Minibinder variants against a MobA-like NTP transferase domain-containing protein

The target is a MobA-like NTP transferase domain-containing protein from Pseudonocardiaceae.

Target sequence: MPVEWDAVILAGGRGSRLGGVDKATVRVGDRTLLEHALDAVRGAGRVVVVGPEKDVPGVLWTREDPPGGGPAAGVAAGLRHVRADVVVVLAVDQPGVTSSTVERLLAAGAPAVLVDEGGRSQWLAGVWSTGVLRAALPDDPRGASMRSVLAPLAPALVAALPGEARDVDTPADLG

Starting binder sequence: SYLEETRQTLERIKALAAEAEGLPPARRREGRSILRRGKRVYEAAKGASERDKAMMLLVIRVLLRQMQEVAQ

Predicted complex (target, then binder):
């Protein structure tokens, strides 16, 4: 039987390098970054989106408190709503991550992360045991490095296909 | 067993946390936080699968290293 899994999508975060816009609403092609991430996780049981709420049916919205605490705080906030034993964590920054990418991560088994051509682990493109991830997060996750939280778990490294690990962080990335 | 190794690691964290009580307030607070996290990891490990227990042992070993730095 396929493993049941939930998804946490980090849809908040810094848009300062894109002129302060809500990054989740930025378009790449004919879809927003958020829409790309939602498509990637369409096999999930629950989808939890961490960020300013949008009019998107069928997902759970939450925020870290206070807002702006960084990705580890966002993950902690999202995990409050996860029920499955396996969770996929994605940021919206990588629109090249698709449902095929997520399937490959799941096939590798938790814990696993996407690795770019330069050998850099994509800590916000991975699959984790929910219980282990909860245990690995510090009591105060604000400002914590995702690498410092996750690297000790020694995740399997799943090689990215061309374009999968490309970030959208600056105006040049748009185009 | 992974659970017994986790328990032993927690006992080492407890000992170092007790030593840290003689340090300046910021280091005492840091030590108490690490101890609290270690206790939480151990409690979570009791109900975990064998694979998750192995990973929780990795987590608590990181906490031990951090506690050693606090107690220096």
């Amino acid at each position: 039987m396929p493993v049941e899994w939930d998804a946490v999508i980090l849809a908040g975060g810094r848009g300062s390098r894109l002129g302060g816009v809500d990054k989740a609403t930025v378009r790449v092609g004919d879809r927003t970054l958020l829409e790309h991430a939602l498509d990637a996780v369409r096999g999930a049981g629950r989808v939890v989106v961490v960020g300013p709420e949008k009019d998107v049916p069928g997902v759970l919205w939450t925020r870290e408190d206070p807002p702006g605490g960084g990705p580890a705080a966002g993950v902690a906030a999202g995990l409050r709503h996860v029920r499955a034993d396996v969770v996929v964590v994605l940021a919206v920054d990588q629109p090249g991550v698709t449902s095929s990418t997520v399937e490959r991560l799941l096939a590798a088994g938790a814990p696993a992360v996407l690795v770019d051509e330069g050998g850099r682990s994509q800590w916000l493109a991975g699959v984790w045991s929910t219980g282990v991830l909860r245990a690995a997060l510090p009591d105060d996750p604000r400002g914590a490095s995702m690498r410092s939280v996750l690297a000790p778990l020694a995740p399997a490294l799943v090689a990215a296909l061309p374009g999968e690990a490309r970030d959208v962080d600056t105006p040049a990335d748009l185009g | 067993s992974y659970l017994e190794e986790t328990r032993q690691t927690l006992e080492r964290i407890k000992a170092l946390a007790a030593e840290a009580e003689g340090l300046p307030p910021a280091r005492r607070r840091e030590g108490r936080s690490i101890l609290r996290r270690g206790k939480r990891v151990y409690e979570a490990a009791k109900g975990a699968s064998e694979r998750d227990k192995a990973m929780m042992l990795l987590v608590i070993r990181v906490l031990l290293r951090q506690m050693q730095e606090v107690a220096q």

All structures and binding effects described here are computed predictions, not laboratory measurements.

Consider M55V, in helix 3 of the binder. Relative to the starting design, which is the initial baseline, predicted affinity for the target is lowered. Met55 rests against target Pro111 and Val132, whereas Val55 keeps Val132 and trades Pro111 for Leu153. Valine is shorter than methionine and branches right beside the backbone, so it may fit this spot less well despite being hydrophobic. Met55 stays.

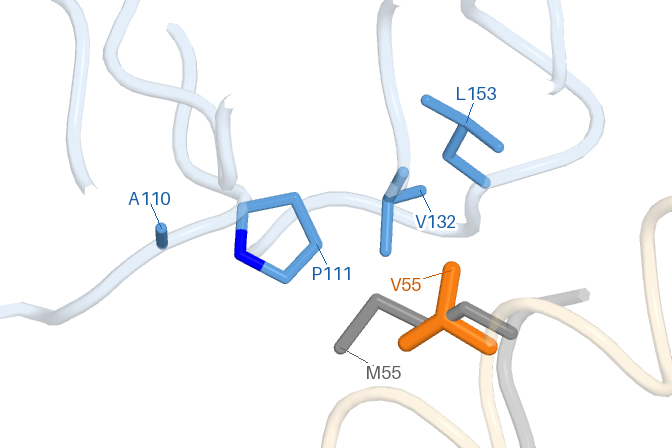
M55V beside target Pro111, Val132 and Leu153, with the old side chain in gray, the new one in orange and target residues in blue. Throughout, dashed lines are the polar contacts of just the one model drawn; some don't hold up in repeat predictions, and the text doesn't count them.

Engineered into helix 2 of the baseline, the R37A mutation roughly preserves predicted binding. Arg37 lies against Pro138 and Asp139 in a target loop, while Ala37 only grazes Asp139. In this background, the contact made by the long side chain appears to be worth little. With no clear gain, the candidate is not carried forward.

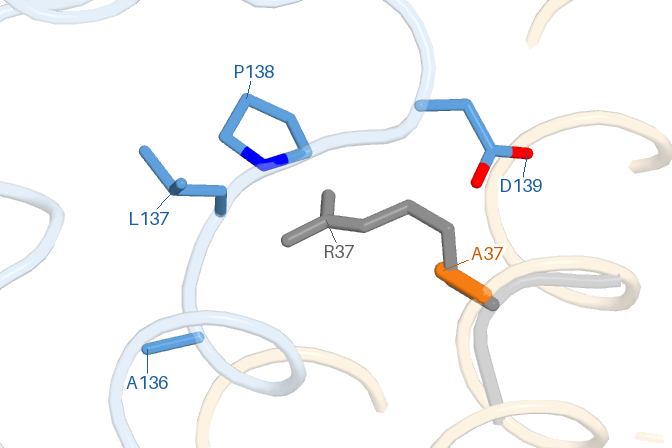
R37A beside target residues Ala136 through Asp139.

Modeled engagement of the target by the M56S candidate wanes sharply. Met56, on binder helix 3, covers Gly131 and Val132 of a target helix, and with serine there the binder cannot be placed reliably. Because glycine has no side chain, it leaves room for a large neighbor to lie close to the helix. A small polar serine probably leaves that surface uncovered. The baseline is unchanged.

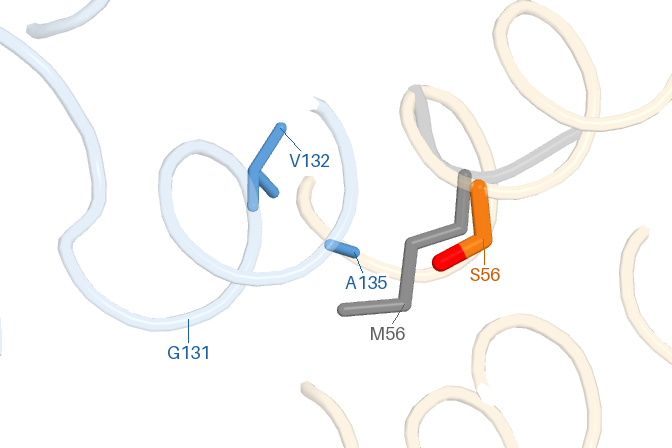
M56S, overlaid on the baseline pose, with target Gly131, Val132 and Ala135.

When D52L is modeled, the complex with the target is strongly destabilized. Asp52, on binder helix 3, forms a hydrogen bond with Ser129 in a target strand and also contacts target Val132. The leucine candidate has no dependable bound arrangement. Leucine is similar to aspartate in outline, but its side chain cannot accept a hydrogen bond, which suggests that the polar link to Ser129 helps locate the binder. Asp52 is kept.

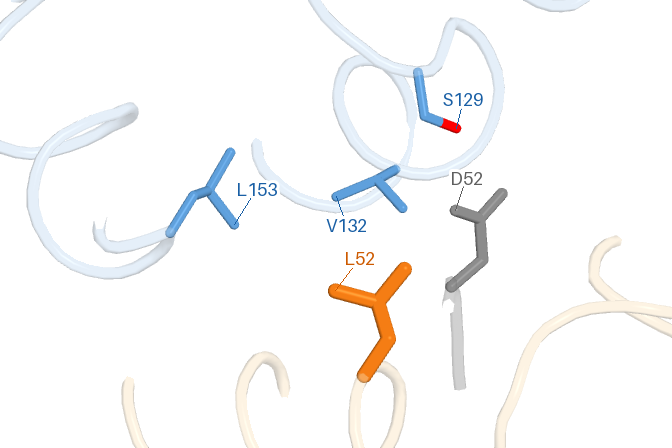
D52L, overlaid on the baseline pose, with target Ser129, Val132 and Leu153.

In comparison to the baseline, the binder carrying M55I shows a loss of predicted affinity. Ile55 retains methionine's contact with target Pro111, but gives up Val132 and meets Leu153 instead. Like valine, isoleucine branches at its beta carbon, and each holds only part of the original Pro111 and Val132 patch. A flexible side chain without that early branch may be needed to span it. The mutation is dropped.

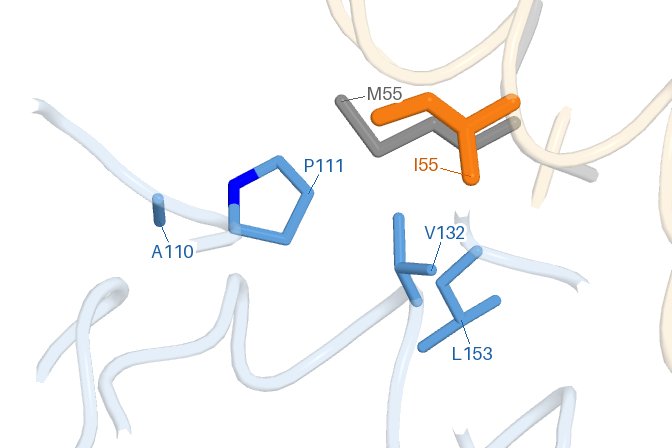
M55I beside target Pro111, Val132 and Leu153.

Consider V41W, in binder helix 2. Relative to the baseline, computed affinity is greatly lowered. Val41 makes only glancing contact with target Ala135, and the tryptophan candidate has no trustworthy position on the target. There may simply be too little room for an indole ring, which could crowd either the target helix or the binder's own helices. Val41 remains.

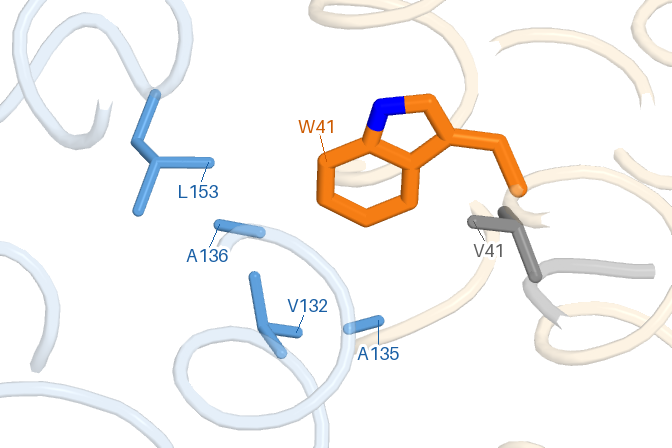
V41W with target Val132, Ala135, Ala136 and Leu153.

Engineered into helix 3 of the baseline, the L58F mutation is predicted to loosen binding severely. Leu58 sits against target Leu153, pairing two aliphatic side chains, whereas with Phe58 the binding mode becomes uncertain. Both residues are hydrophobic, so shape is the likelier problem: a broad, rigid ring may not settle where leucine does. The baseline keeps Leu58.

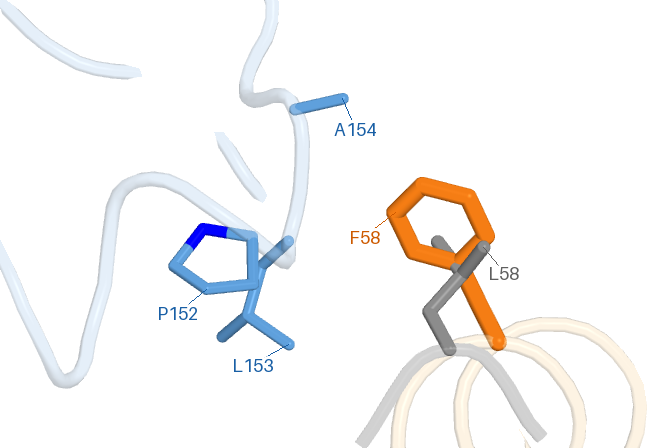
L58F beside target Pro152, Leu153 and Ala154.

Predicted engagement of the target by the R36F candidate persists almost unchanged. Arg36, on binder helix 2, forms a salt bridge with target Asp139. Phe36 touches the same residue without any charge pairing, and binder Arg37 loses its own contact with Asp139. This salt bridge seems dispensable, perhaps because binder Arg40 also pairs with that aspartate. The mutation is not adopted.

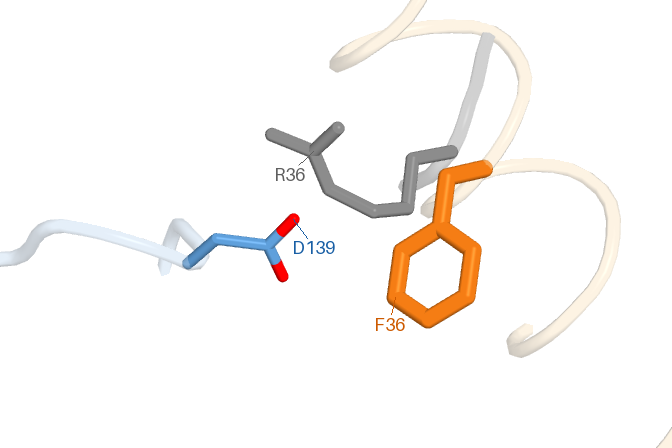
R36F beside target Asp139.

When S33Y is modeled, the complex with the target is stabilized. Ser33, on binder helix 2, only brushes target Asp139, and Tyr33 makes no persistent contact with the target, so the contacts at this position do not explain the gain. Elsewhere, binder Arg40 acquires a hydrogen bond to the backbone of target Arg134. The effect could be indirect, since tyrosine generally suits a helix somewhat better than serine. This candidate becomes the baseline.

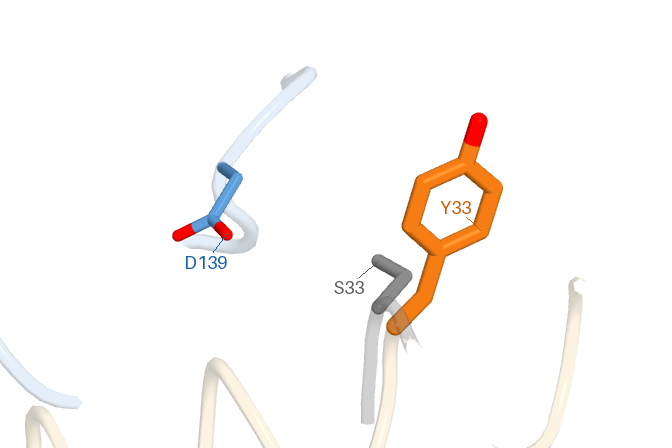
S33Y beside target Asp139.

In comparison to the new baseline, the binder carrying R40G shows a large loss of predicted affinity. From helix 2, Arg40 forms a salt bridge with target Asp139 and hydrogen bonds to the backbone of target Arg134 and Leu137. Gly40 has no lasting contact with the target, and a new hydrogen bond from binder Arg37 to the backbone of target Ala135 does not make up the difference. Besides removing the charged side chain, glycine may weaken the helix. Arg40 is retained.

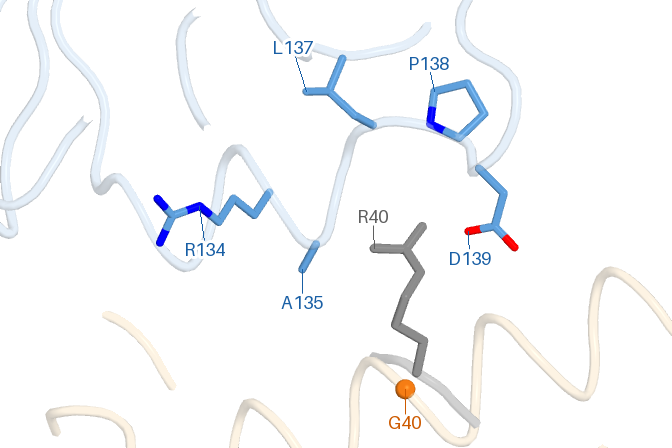
R40G with target Arg134, Leu137 and Asp139.

Consider R40E at the same position. Relative to the baseline, expected affinity is far lower, and no reliable complex emerges. Glutamate would put a negative charge near target Asp139, and it cannot donate hydrogen bonds to backbone carbonyls as arginine does. Together with the glycine result, this points to a need for a long, positively charged donor at binder position 40. The baseline stands.

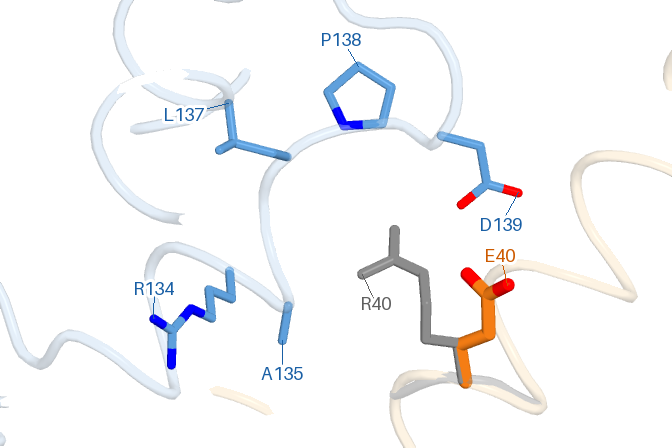
R40E, overlaid on the baseline pose, with target Arg134, Leu137 and Asp139.

Engineered into the baseline, the M55Q mutation greatly tightens predicted binding. Gln55 lies against target Pro111 and Val132 just as Met55 does, consistent with a preference for a long side chain with no beta branch. Its amide may also suit a partly exposed site, but the unchanged local contacts do not account for so large a gain.

The contact changes are on binder helix 2. Tyr33 now rests against target Asp139 and hydrogen bonds to its backbone, and Arg37 gains a bond to the backbone of target Ala135. Meanwhile, Arg40 gives up its bonds to the backbone of target Arg134 and Leu137. The binder may be seating itself a little differently. M55Q joins S33Y in the baseline.

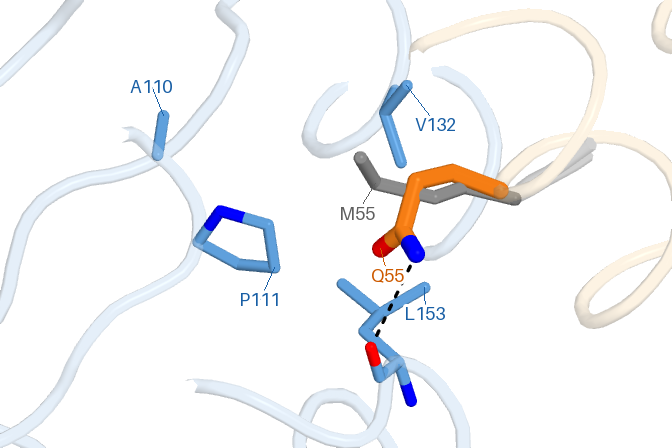
M55Q beside target Pro111, Val132 and Leu153.

Computed engagement of the target by the R37I candidate falls steeply. In the current baseline, Arg37 hydrogen bonds to the backbone of target Ala135, Ala136 and Leu137 and leans on Pro138. Carbonyls exposed at the end of a helix are natural partners for arginine's guanidinium group. The isoleucine side chain offers them no donor, and the candidate finds no well-defined placement. The earlier tolerance of alanine may reflect a background in which Arg37 did not make these bonds. Arg37 stays.

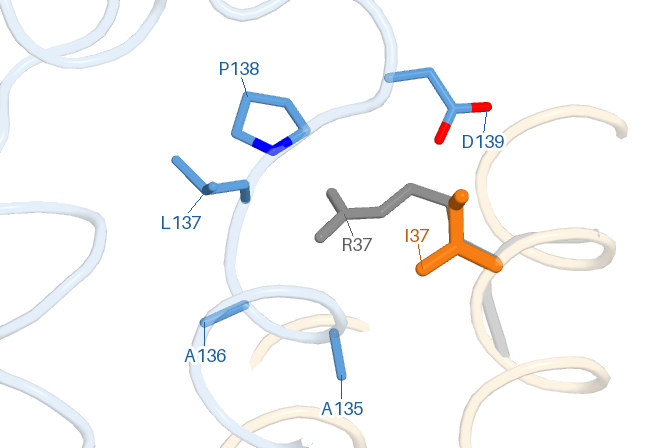
R37I, overlaid on the baseline pose, with target residues Ala135 through Asp139.

When M56Y is modeled, the complex is stabilized. Met56 in this baseline contacts target Val132 and Ala135. Tyr56 keeps both, extends over target Gly131 and adds hydrogen bonds to the backbone of Gly131 and Val132, although binder Arg37 loses its contact with target Pro138. Tyrosine seems well matched to this stretch of helix, where small side chains let a flat ring lie close and leave the backbone accessible. The mutation is carried forward with S33Y and M55Q.

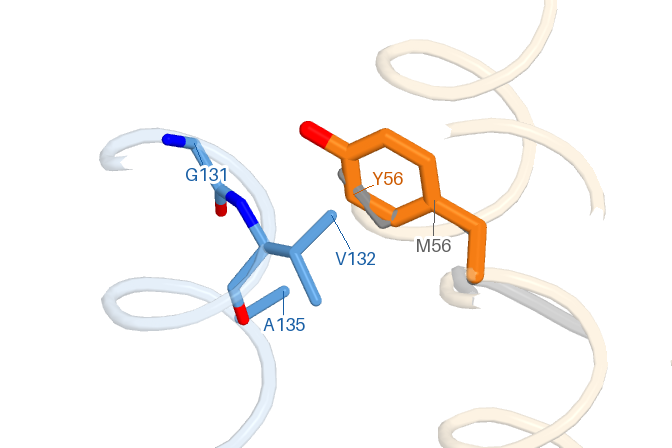
M56Y beside target Gly131, Val132 and Ala135.

In comparison to this updated baseline, the binder carrying R37L shows a heavy loss of modeled affinity. Arg37 still bonds to the backbone of target Ala135, Ala136 and Leu137, while the leucine candidate cannot be positioned with any certainty. Leucine is comfortable in helices and has no beta branch, so missing hydrogen bonds explain the leucine and isoleucine results better than helix strain would. The candidate is set aside.

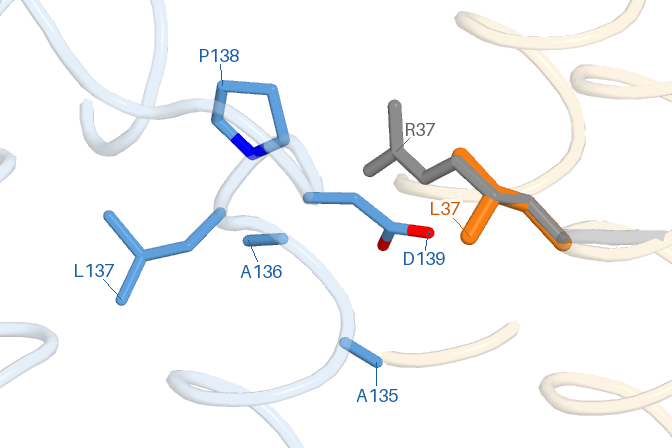
R37L, overlaid on the baseline pose, with target residues Ala135 through Asp139.

Consider Y56H. Relative to the baseline, predicted affinity is much reduced. His56 touches only target Val132, losing tyrosine's backbone hydrogen bonds and its coverage of Gly131 and Ala135. The smaller ring probably lacks the necessary reach. Other contacts appear without compensating: binder Arg36 forms a salt bridge with target Asp139, binder Arg37 meets target Pro138, and binder Gln55 hydrogen bonds to the backbone of target Leu153. Tyr56 is kept.

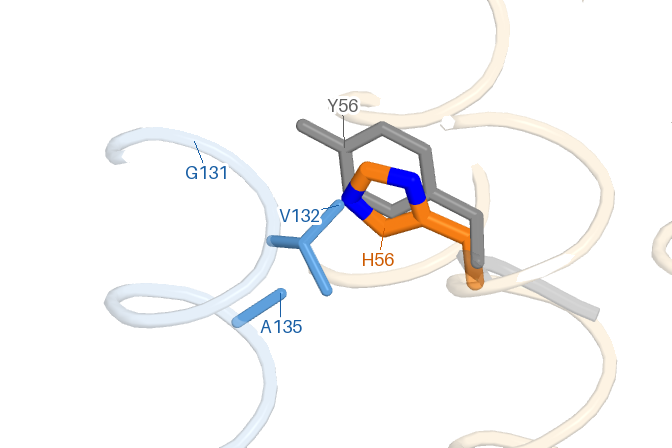
Y56H beside target Gly131, Val132 and Ala135.

Engineered into the baseline, the R37D mutation is expected to loosen binding drastically, and it leaves the bound arrangement unresolved. Aspartate is short and cannot replace arginine as a donor to the backbone of target Ala135, Ala136 and Leu137. Its negative charge is also likely to be unfavorable near those carbonyls and target Asp139. The baseline retains Arg37.

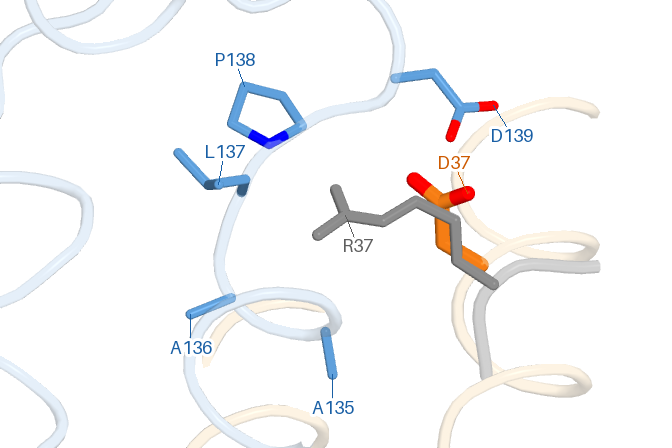
R37D with target residues Ala135 through Asp139.

Modeled engagement of the target by the V59I candidate stays about level. Val59, on binder helix 3, nestles against target Ala135 and Ala136. Ile59 holds those contacts and also reaches target Leu153. The site apparently has room for a slightly larger aliphatic side chain, but the added contact brings no clear benefit, and Val59 remains.

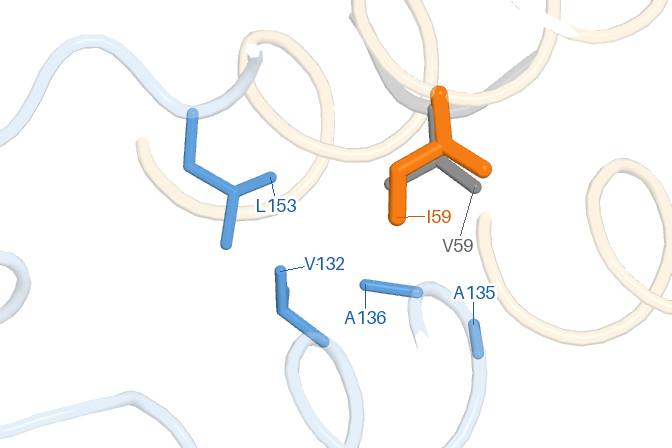
V59I with target Val132, Ala135, Ala136 and Leu153.

The best design overall combines S33Y, M55Q and M56Y, and it is predicted to bind far better than the starting design, with a confidently modeled interface.

Final binder sequence: SYLEETRQTLERIKALAAEAEGLPPARRREGRYILRRGKRVYEAAKGASERDKAQYLLVIRVLLRQMQEVAQ

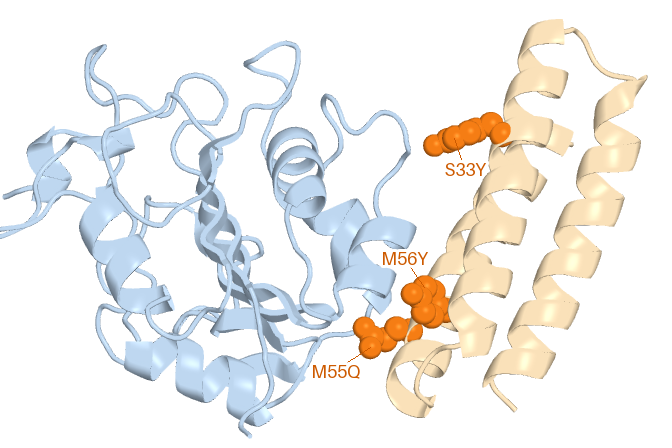
The whole final complex, with the target in pale blue, the binder in pale orange and the side chains that differ from the start as orange spheres.

Against this target, the predictions favor a binder whose helix 3 closely fits the largely nonpolar surface around target Val132. Binder position 56 does best with tyrosine, which covers target Gly131, Val132 and Ala135 while bonding to the backbone; methionine is workable, but histidine and serine are much poorer. Position 55 favors glutamine against target Pro111 and Val132, followed by methionine, with beta-branched residues best avoided. Position 52 favors aspartate, the partner of target Ser129, over hydrophobic leucine. Binder Leu58, Val59 and the untested Val62 supply aliphatic contacts across target Ala135, Ala136, Pro152 and Leu153. Isoleucine is tolerated at binder position 59, whereas phenylalanine at 58 and tryptophan at 41 on helix 2 are strongly disfavored.

On helix 2, the predictions favor hydrogen bond donors and positive charge facing the target segment from Ala135 to Asp139. In the final arrangement, binder Arg37 holds the target backbone and Arg40 pairs with target Asp139. Acidic residues are disfavored at both positions, as are leucine or isoleucine at 37 and glycine at 40. Tyrosine is preferred to serine at binder position 33, where it ends up contacting target Asp139, while position 36 appears able to do without its charge, at least in the starting background.